Editing a minibinder against purine nucleoside phosphorylase

The target is a purine nucleoside phosphorylase from Gammaproteobacteria, and the sequence used here may cover just one domain. The binding site spans a set of largely hydrophobic beta strands, together with neighboring loops and helices that carry aromatic and charged side chains.

Target sequence: MSDAINLRPTLLVPDWPAPANVRAFVTTRESGPSQGEFAAFNTAAHVGDNPDHVALCRRLLQKEIGDERPLLWLNQTHGARVQQIYQPDVADADAALATSNEYACVVLTADCLPVMFCNRAGTQVAVAHAGWRGLAGGVLEATIAAMNTDPDDILVVRARYFKCPV

Starting binder, 79 residues: MKNFPFRFNLGGYLIDLSNLPPEEADKYIRKLIKIGKKKLKEGKEPTPEEVKKELPDFSNVELKEKSKKKPYSFSIYKD

Predicted structure:
């Protein structure tokens, strides 16, 4: 490791029966350049952290996924909008769906419910940020509707060791 | 094995569900959704009193906002 770009974030993977081609993980707060209250790994741009450290943490996360699969960062508004296409600019949404391998879906949460989805065939993946406003406003229902598939084919996991809660 | 915090902010409280079995945590989230839907129709925030009525008196019901500054990122993709 010759500089901060060579740090590797610590990633945890959910314990769920997803197809092998589906990759899901969550960052911890370890193994990054972030300092002080944000030590050591913070990808959130709107919490008052040093923006250079945030950018580096996002680049480190992007390295783990590969450059051919950009992360689709969201401006989370506590709503129910589901972003369903990649764009380089930050999109206003609280969930994202991908039906191709052209990008990765990502959400940020500390005090809200993160929910990950895929279908049993491994052709669709999604993630949702659900605080109380988003939950009450139907962000999880909107995400499932956007998948537009038989509910029996949807796998769901929360950001803990939980088996599929539904 | 590392466990992620399973925390939920409602009515100004940080409700920590991390130590509950999954089935129990789901039950409480469903109750909180019902409260949220009612309050959203009214254009109001849930109050701490309303939240407490639906939850057991856990040690984490009256947590301060200390953990709001360091979100985790949750990523998913397919090949």
């Amino acid at each position: 490791m010759s500089d901060a770009i060579n740090l590797r974030p610590t990633l945890l993977v959910p314990d769920w029966p997803a197809p092998a081609n589906v990759r899901a993980f969550v960052t911890t707060r370890e193994s990054g350049p972030s300092q002080g209250e944000f030590a050591a790994f913070n990808t959130a741009a709107h919490v008052g952290d040093n923006p250079d450290h945030v950018a580096l943490c996002r680049r480190l996360l992007q390295k783990e996924i590969g450059d051919e699969r950009p992360l689709l960062w969201l401006n989370q508004t506590h709503g129910a909008r589901v972003q369903q296409i990649y764009q380089p600019d930050v999109a206003d949404a609280d969930a994202a769906l991908a039906t191709s391998n052209e990008y990765a879906c990502v959400v940020l949460t500390a005090d809200c419910l993160p929910v990950m989805f895929c279908n049993r065939a491994g052709t669709q993946v999604a993630v949702a940020h659900a605080g109380w406003r988003g939950l009450a406003g139907g962000v999880l229902e909107a995400t499932i509707a956007a998948m537009n598939t038989d509910p029996d084919d949807i796998l769901v996991v929360r950001a803990r060791y939980f088996k599929c809660p539904v | 094995m590392k466990n992620f915090p399973f925390r939920f902010n409602l009515g100004g409280y940080l409700i920590d569900l991390s130590n509950l079995p999954p089935e129990e945590a789901d039950k409480y989230i469903r109750k909180l959704i019902k409260i949220g839907k009612k309050k959203l129709k009214e254009g109001k925030e849930p109050t701490p009193e309303e939240v407490k009525k639906e939850l057991p008196d856990f040690s984490n019901v009256e947590l301060k906002e200390k953990s709001k500054k360091k979100p985790y990122s949750f990523s998913i993709y397919k090949d």

All structures and binding effects here are computed rather than measured.

In the starting model, binder residues Tyr72 to Lys78 form a strand that hydrogen-bonds with the target's strands. Other parts of the binder meet the target helix around Trp132 and the target loop at Arg160. Each round makes one edit to the reference, meaning the best design so far, and only improvements are carried forward.

In round 1, the Lys78→Leu substitution is neutral with respect to predicted affinity. At the end of the binder strand, lysine rests against target Ser100, Gly122, Thr123 and Val125. Leucine keeps most of these neighbors, reaches target Thr99, Asn101 and Gln124, and adds a backbone hydrogen bond to target Arg69. Losses elsewhere, including binder Tyr77's contact with target Phe25, may offset the gains. Lys78 stays.

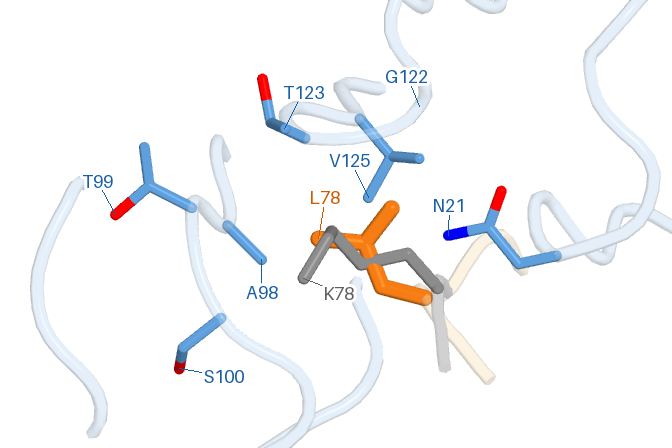
Lys78→Leu near target Thr99, Ser100, Thr123 and Val125, with the old side chain gray, the new one orange and target residues blue. Dashes in these pictures mark polar contacts in a single prediction; the description keeps to bonds found in a majority of the models.

The bottom line on round 2, Leu10→Met, is improved predicted binding. In the binder's first strand, both side chains lie against target Trp132. With methionine, binder Lys39 also meets that tryptophan, and binder Phe8 reaches target Leu113. Methionine is flexible and its sulfur interacts well with aromatic rings, so it may fit the indole better than branched leucine does. Met10 joins the reference.

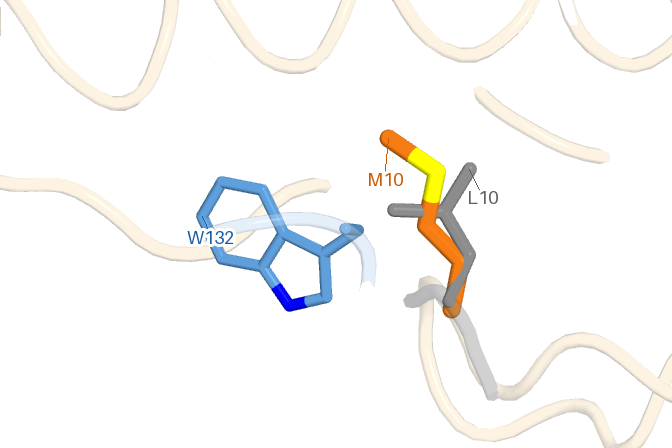
Leu10→Met beside target Trp132.

Round 3 tries Ser75→Pro, and modelled binding rises. Proline often disrupts a strand because it lacks a backbone NH, but here the backbone hydrogen bond with target Phe25 survives. Serine contacts only that residue, whereas the proline ring also reaches target Leu61, Ile65 and Val106. A nonpolar ring probably suits this greasy patch better than a hydroxyl. Nearby, binder Ser73 gains a hydrogen bond to target Thr43. Pro75 is carried forward.

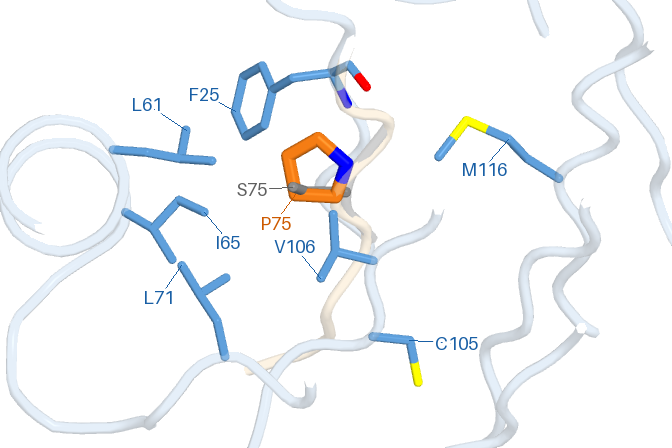
Ser75→Pro among target Phe25, Leu61, Ile65 and Val106.

With the reference as the baseline, Leu17→Gln lowers predicted affinity in round 4. Either residue in this binder loop only grazes target Arg160, so the contacts do not explain the drop. Leucine may help support the binder's own fold, and it stays.

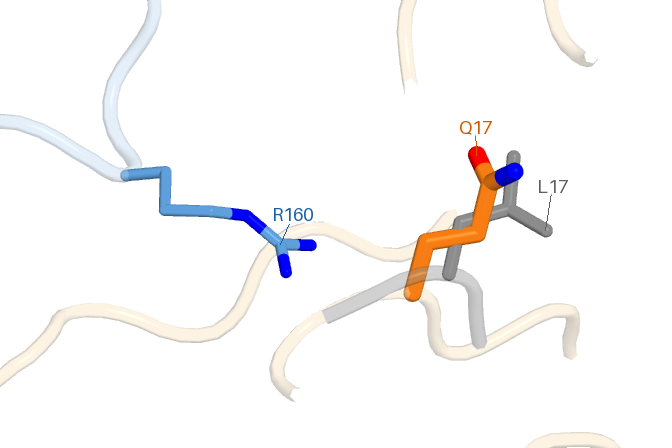
Leu17→Gln near target Arg160.

In round 5, the Glu45→Leu substitution reduces predicted affinity. Glutamate in this binder loop forms a salt bridge with target Arg133, while leucine merely brushes Arg133 and its neighbor Trp132. Binder Lys39 also loses its contact with that tryptophan. The missing charge pair is the likely cost, and Glu45 is retained.

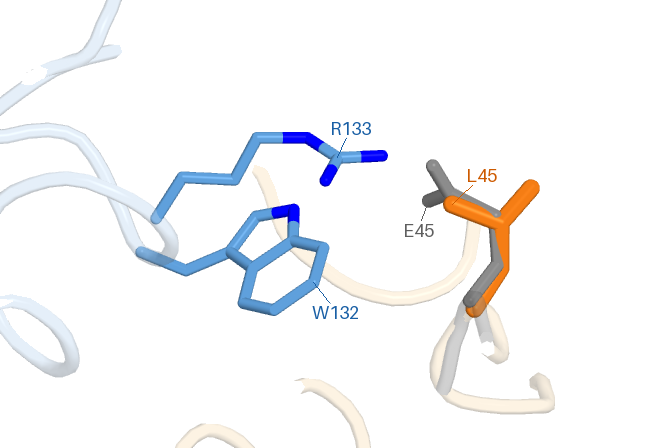
Glu45→Leu beside target Trp132 and Arg133.

The bottom line on round 6, Leu20→Val, is that computed binding is essentially unaffected. This binder loop residue hydrogen-bonds to target Arg160 through its backbone. Valine does the same, which may be why the shorter side chain is tolerated. The reference keeps Leu20.

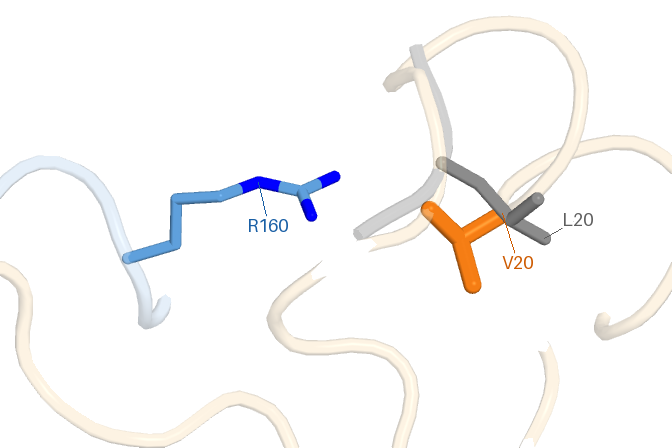
Leu20→Val near target Arg160.

Round 7 tries Ile76→Arg, and modelled binding drops sharply. From the binder strand, isoleucine nestles among target Trp16, Val22, Ala24, Met116, Val125, Ala126 and Val127, while its backbone pairs with target Cys105. Arginine retains only the Met116 and Val127 contacts, the backbone bond disappears, and the binder shifts on the target. This hydrophobic pocket appears ill suited to a long, charged side chain. The edit is discarded.

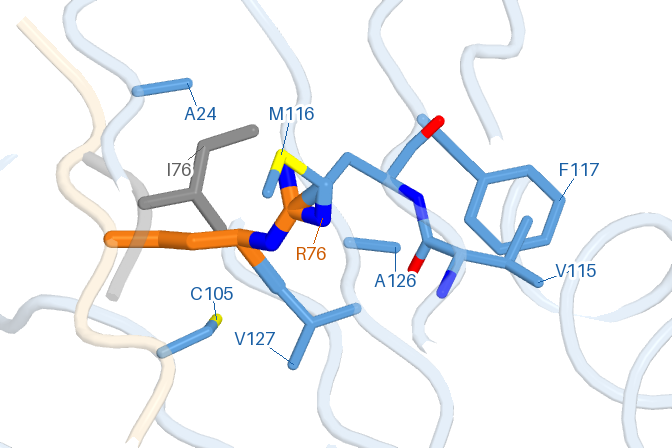
Ile76→Arg among target Ala24, Cys105, Met116 and Val127.

Relative to the reference, Ser67→Thr keeps predicted affinity near baseline in round 8. Both small polar residues sit in a binder loop with only marginal contact to target Asp111. Binder Pro75 loses touch with target Ile65, at no apparent cost. Ser67 remains.

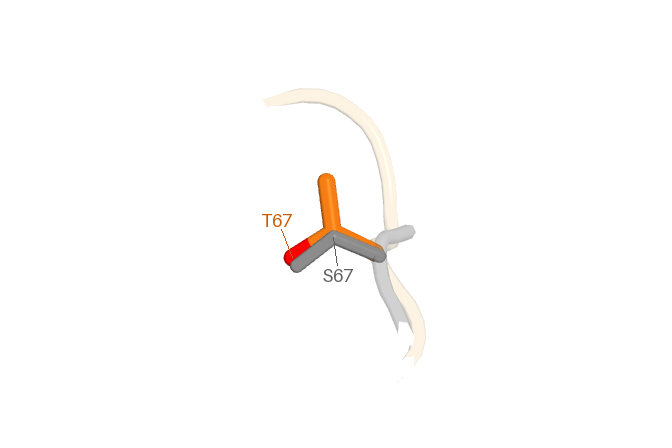
Ser67→Thr, with no target residue close enough to draw.

In round 9, the Leu40→Lys substitution reduces predicted affinity. Leucine, in the binder's first helix, leans on target Ala136. Lysine reaches both Ala136 and Gly137 of the target, and a salt bridge appears between binder Lys68 and target Glu37, but binder Lys39 parts from target Trp132. Alanine and glycine offer no partner for a positive charge, and target Arg133 is nearby, so a nonpolar residue plausibly fits better. Leu40 stays.

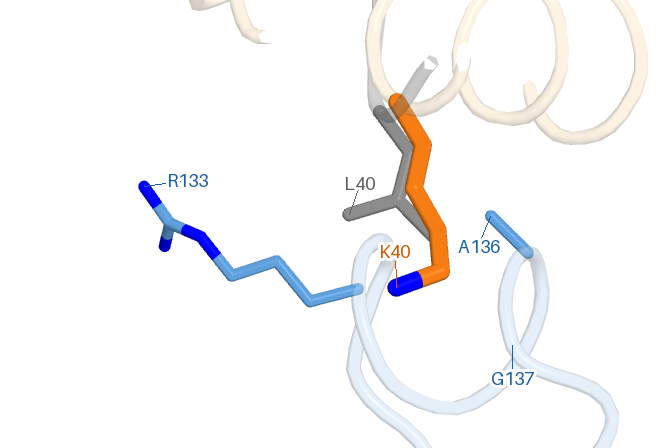
Leu40→Lys near target Arg133, Ala136 and Gly137.

The bottom line on round 10, Lys37→Tyr, is poorer predicted binding. On the same binder helix, lysine lies against target Ala136, which tyrosine hardly reaches. Lysine's flexible hydrocarbon stem may follow this surface more easily than a rigid ring. The reference is unchanged.

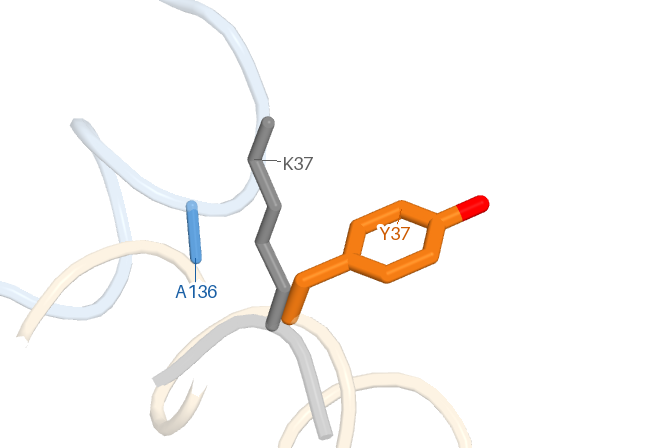
Lys37→Tyr beside target Ala136.

Round 11 tries Ile76→Tyr, and modelled binding drops. Isoleucine's close fit in the pocket and its backbone bond to target Cys105 give way to glancing contacts with target Ala24, Phe25, Val26, Cys105 and Val106. Taken with the arginine result, this suggests that size and shape matter here as well as charge. Ile76 is kept.

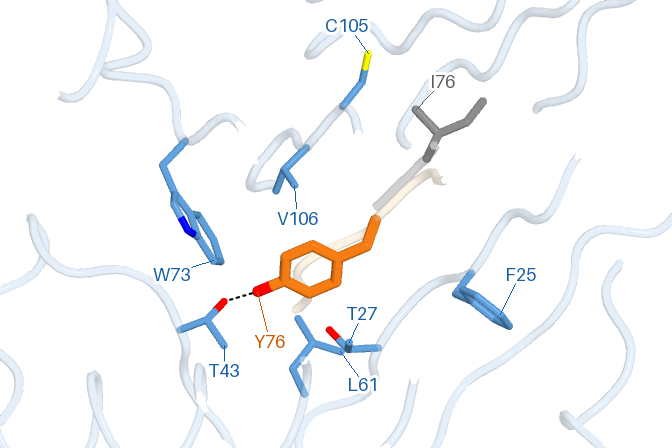
Ile76→Tyr near target Phe25, Cys105 and Val106, with the old binder overlaid on the new pose.

With the reference as the baseline, Leu40→Arg lowers predicted affinity in round 12. Like lysine, arginine adds target Gly137 to leucine's contact with Ala136, while binder Lys39 again loses target Trp132. Two basic residues now behave alike, which strengthens the inference that a long, positive side chain is unwelcome here. The edit is dropped.

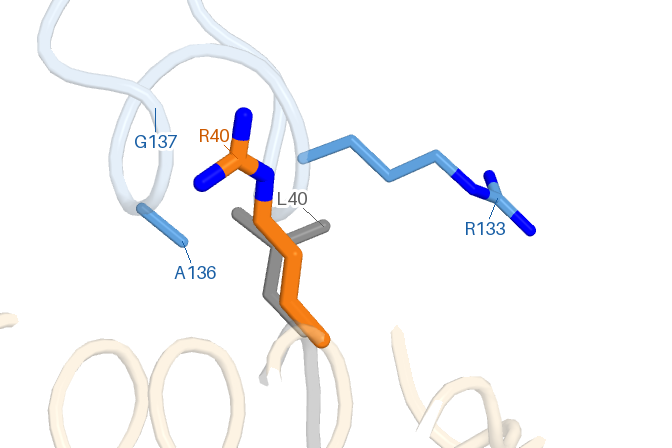
Leu40→Arg near target Arg133, Ala136 and Gly137.

In round 13, the Glu45→Pro substitution reduces predicted affinity. The salt bridge to target Arg133 vanishes, proline only skims target Trp132, and binder Lys39 comes away from that ring. Proline may also constrain the loop, but the lost charge pair would account for both this result and the one with leucine. Glu45 remains.

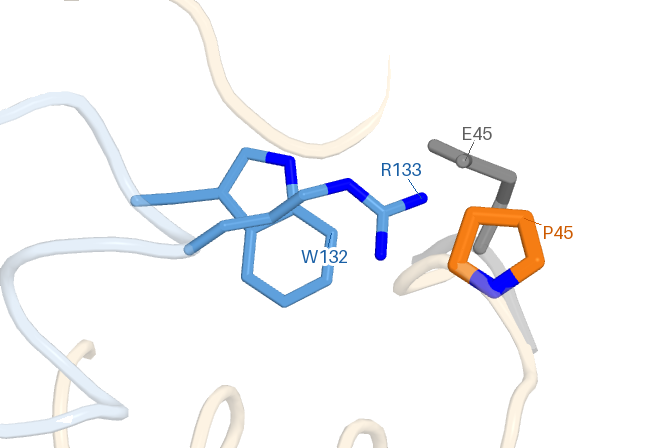
Glu45→Pro beside target Trp132 and Arg133.

The bottom line on round 14, Pro22→Asp, is improved predicted binding. Proline, early in the binder's first helix, touches target Arg160 and Tyr161, while aspartate touches only Tyr161. Binder Phe6 gains a contact with target Arg158, but that also occurs in neutral and losing rounds, so contacts alone do not explain the gain. A negative charge may complement those two target arginines, although it forms no salt bridge, or it may stabilize the start of the helix. Asp22 joins Met10 and Pro75 in the reference.

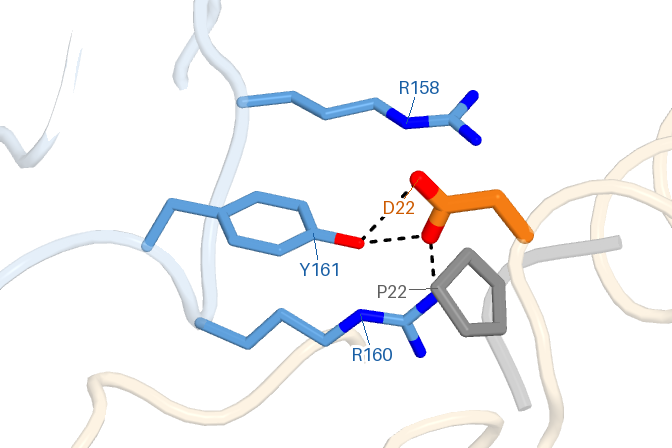
Pro22→Asp near target Arg158, Arg160 and Tyr161.

Round 15 tries Asp22→Tyr, and modelled binding falls. Despite its size, tyrosine gives up the contact with target Tyr161 and finds no lasting replacement. Binder Phe8 also loses target Cys112 and Leu113. The result is consistent with a preference for a small acidic residue, and Asp22 stays.

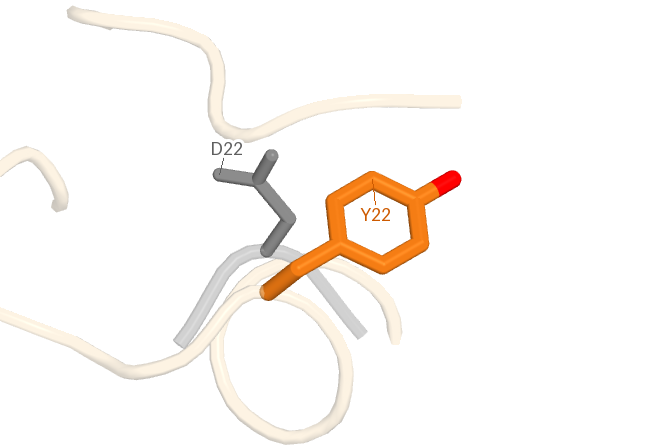
Asp22→Tyr, with the old binder overlaid on the new pose and no target residue close enough to draw.

Against the reference, Met10→Leu greatly lowers predicted affinity in round 16. The restored leucine still contacts target Trp132, while binder Phe8 trades target Cys112 for Gly131 and binder Lys68 gains a salt bridge to target Glu37. These changes do not explain so large a loss, but its direction agrees with round 2. Met10 is retained.

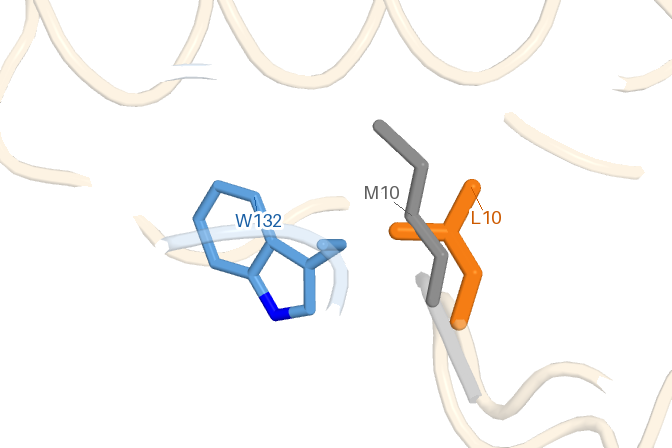
Met10→Leu beside target Trp132.

The best design overall is Leu10→Met + Pro22→Asp + Ser75→Pro. It is predicted to bind far better than the starting binder, and its interface is modelled with confidence.

Final binder sequence: MKNFPFRFNMGGYLIDLSNLPDEEADKYIRKLIKIGKKKLKEGKEPTPEEVKKELPDFSNVELKEKSKKKPYSFPIYKD

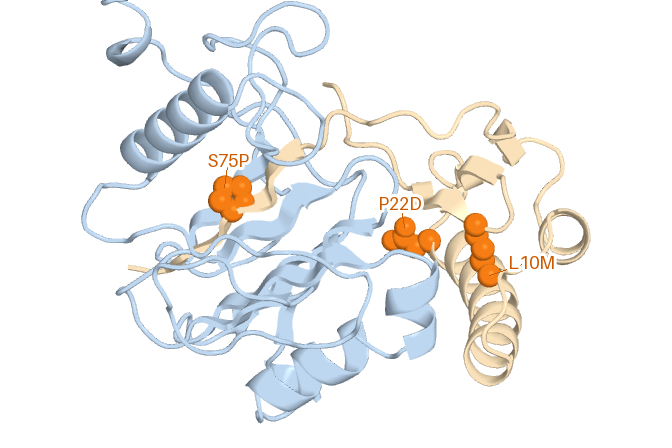
The whole final complex, with the target pale blue, the binder pale orange and the changed side chains Met10, Asp22 and Pro75 as orange spheres.

The predictions favor a binder strand that pairs with the target's backbone and fills the hydrophobic surfaces alongside it. Proline suits binder position 75, against target Phe25, Leu61 and Val106, and compact, nonpolar isoleucine suits the pocket at position 76. Binder Tyr72, Phe74 and Tyr77 add aromatic packing, and binder Asp79 pairs with target Arg23 and Arg69, though no round tests these positions.

Around the target's Trp132 helix, the predictions favor methionine at binder position 10, lysine at 37, leucine at 40 and glutamate at 45, opposite target Arg133. Near the target's Arg160 loop, they favor aspartate at binder position 22 and leucine at 17. They argue against bulky or charged residues at 76, positive charge at 40, tyrosine at 22 or 37, and removing the acid at 45. The edits tried at 20, 67 and 78 make little predicted difference, and touching more target residues is no guarantee of better modelled binding.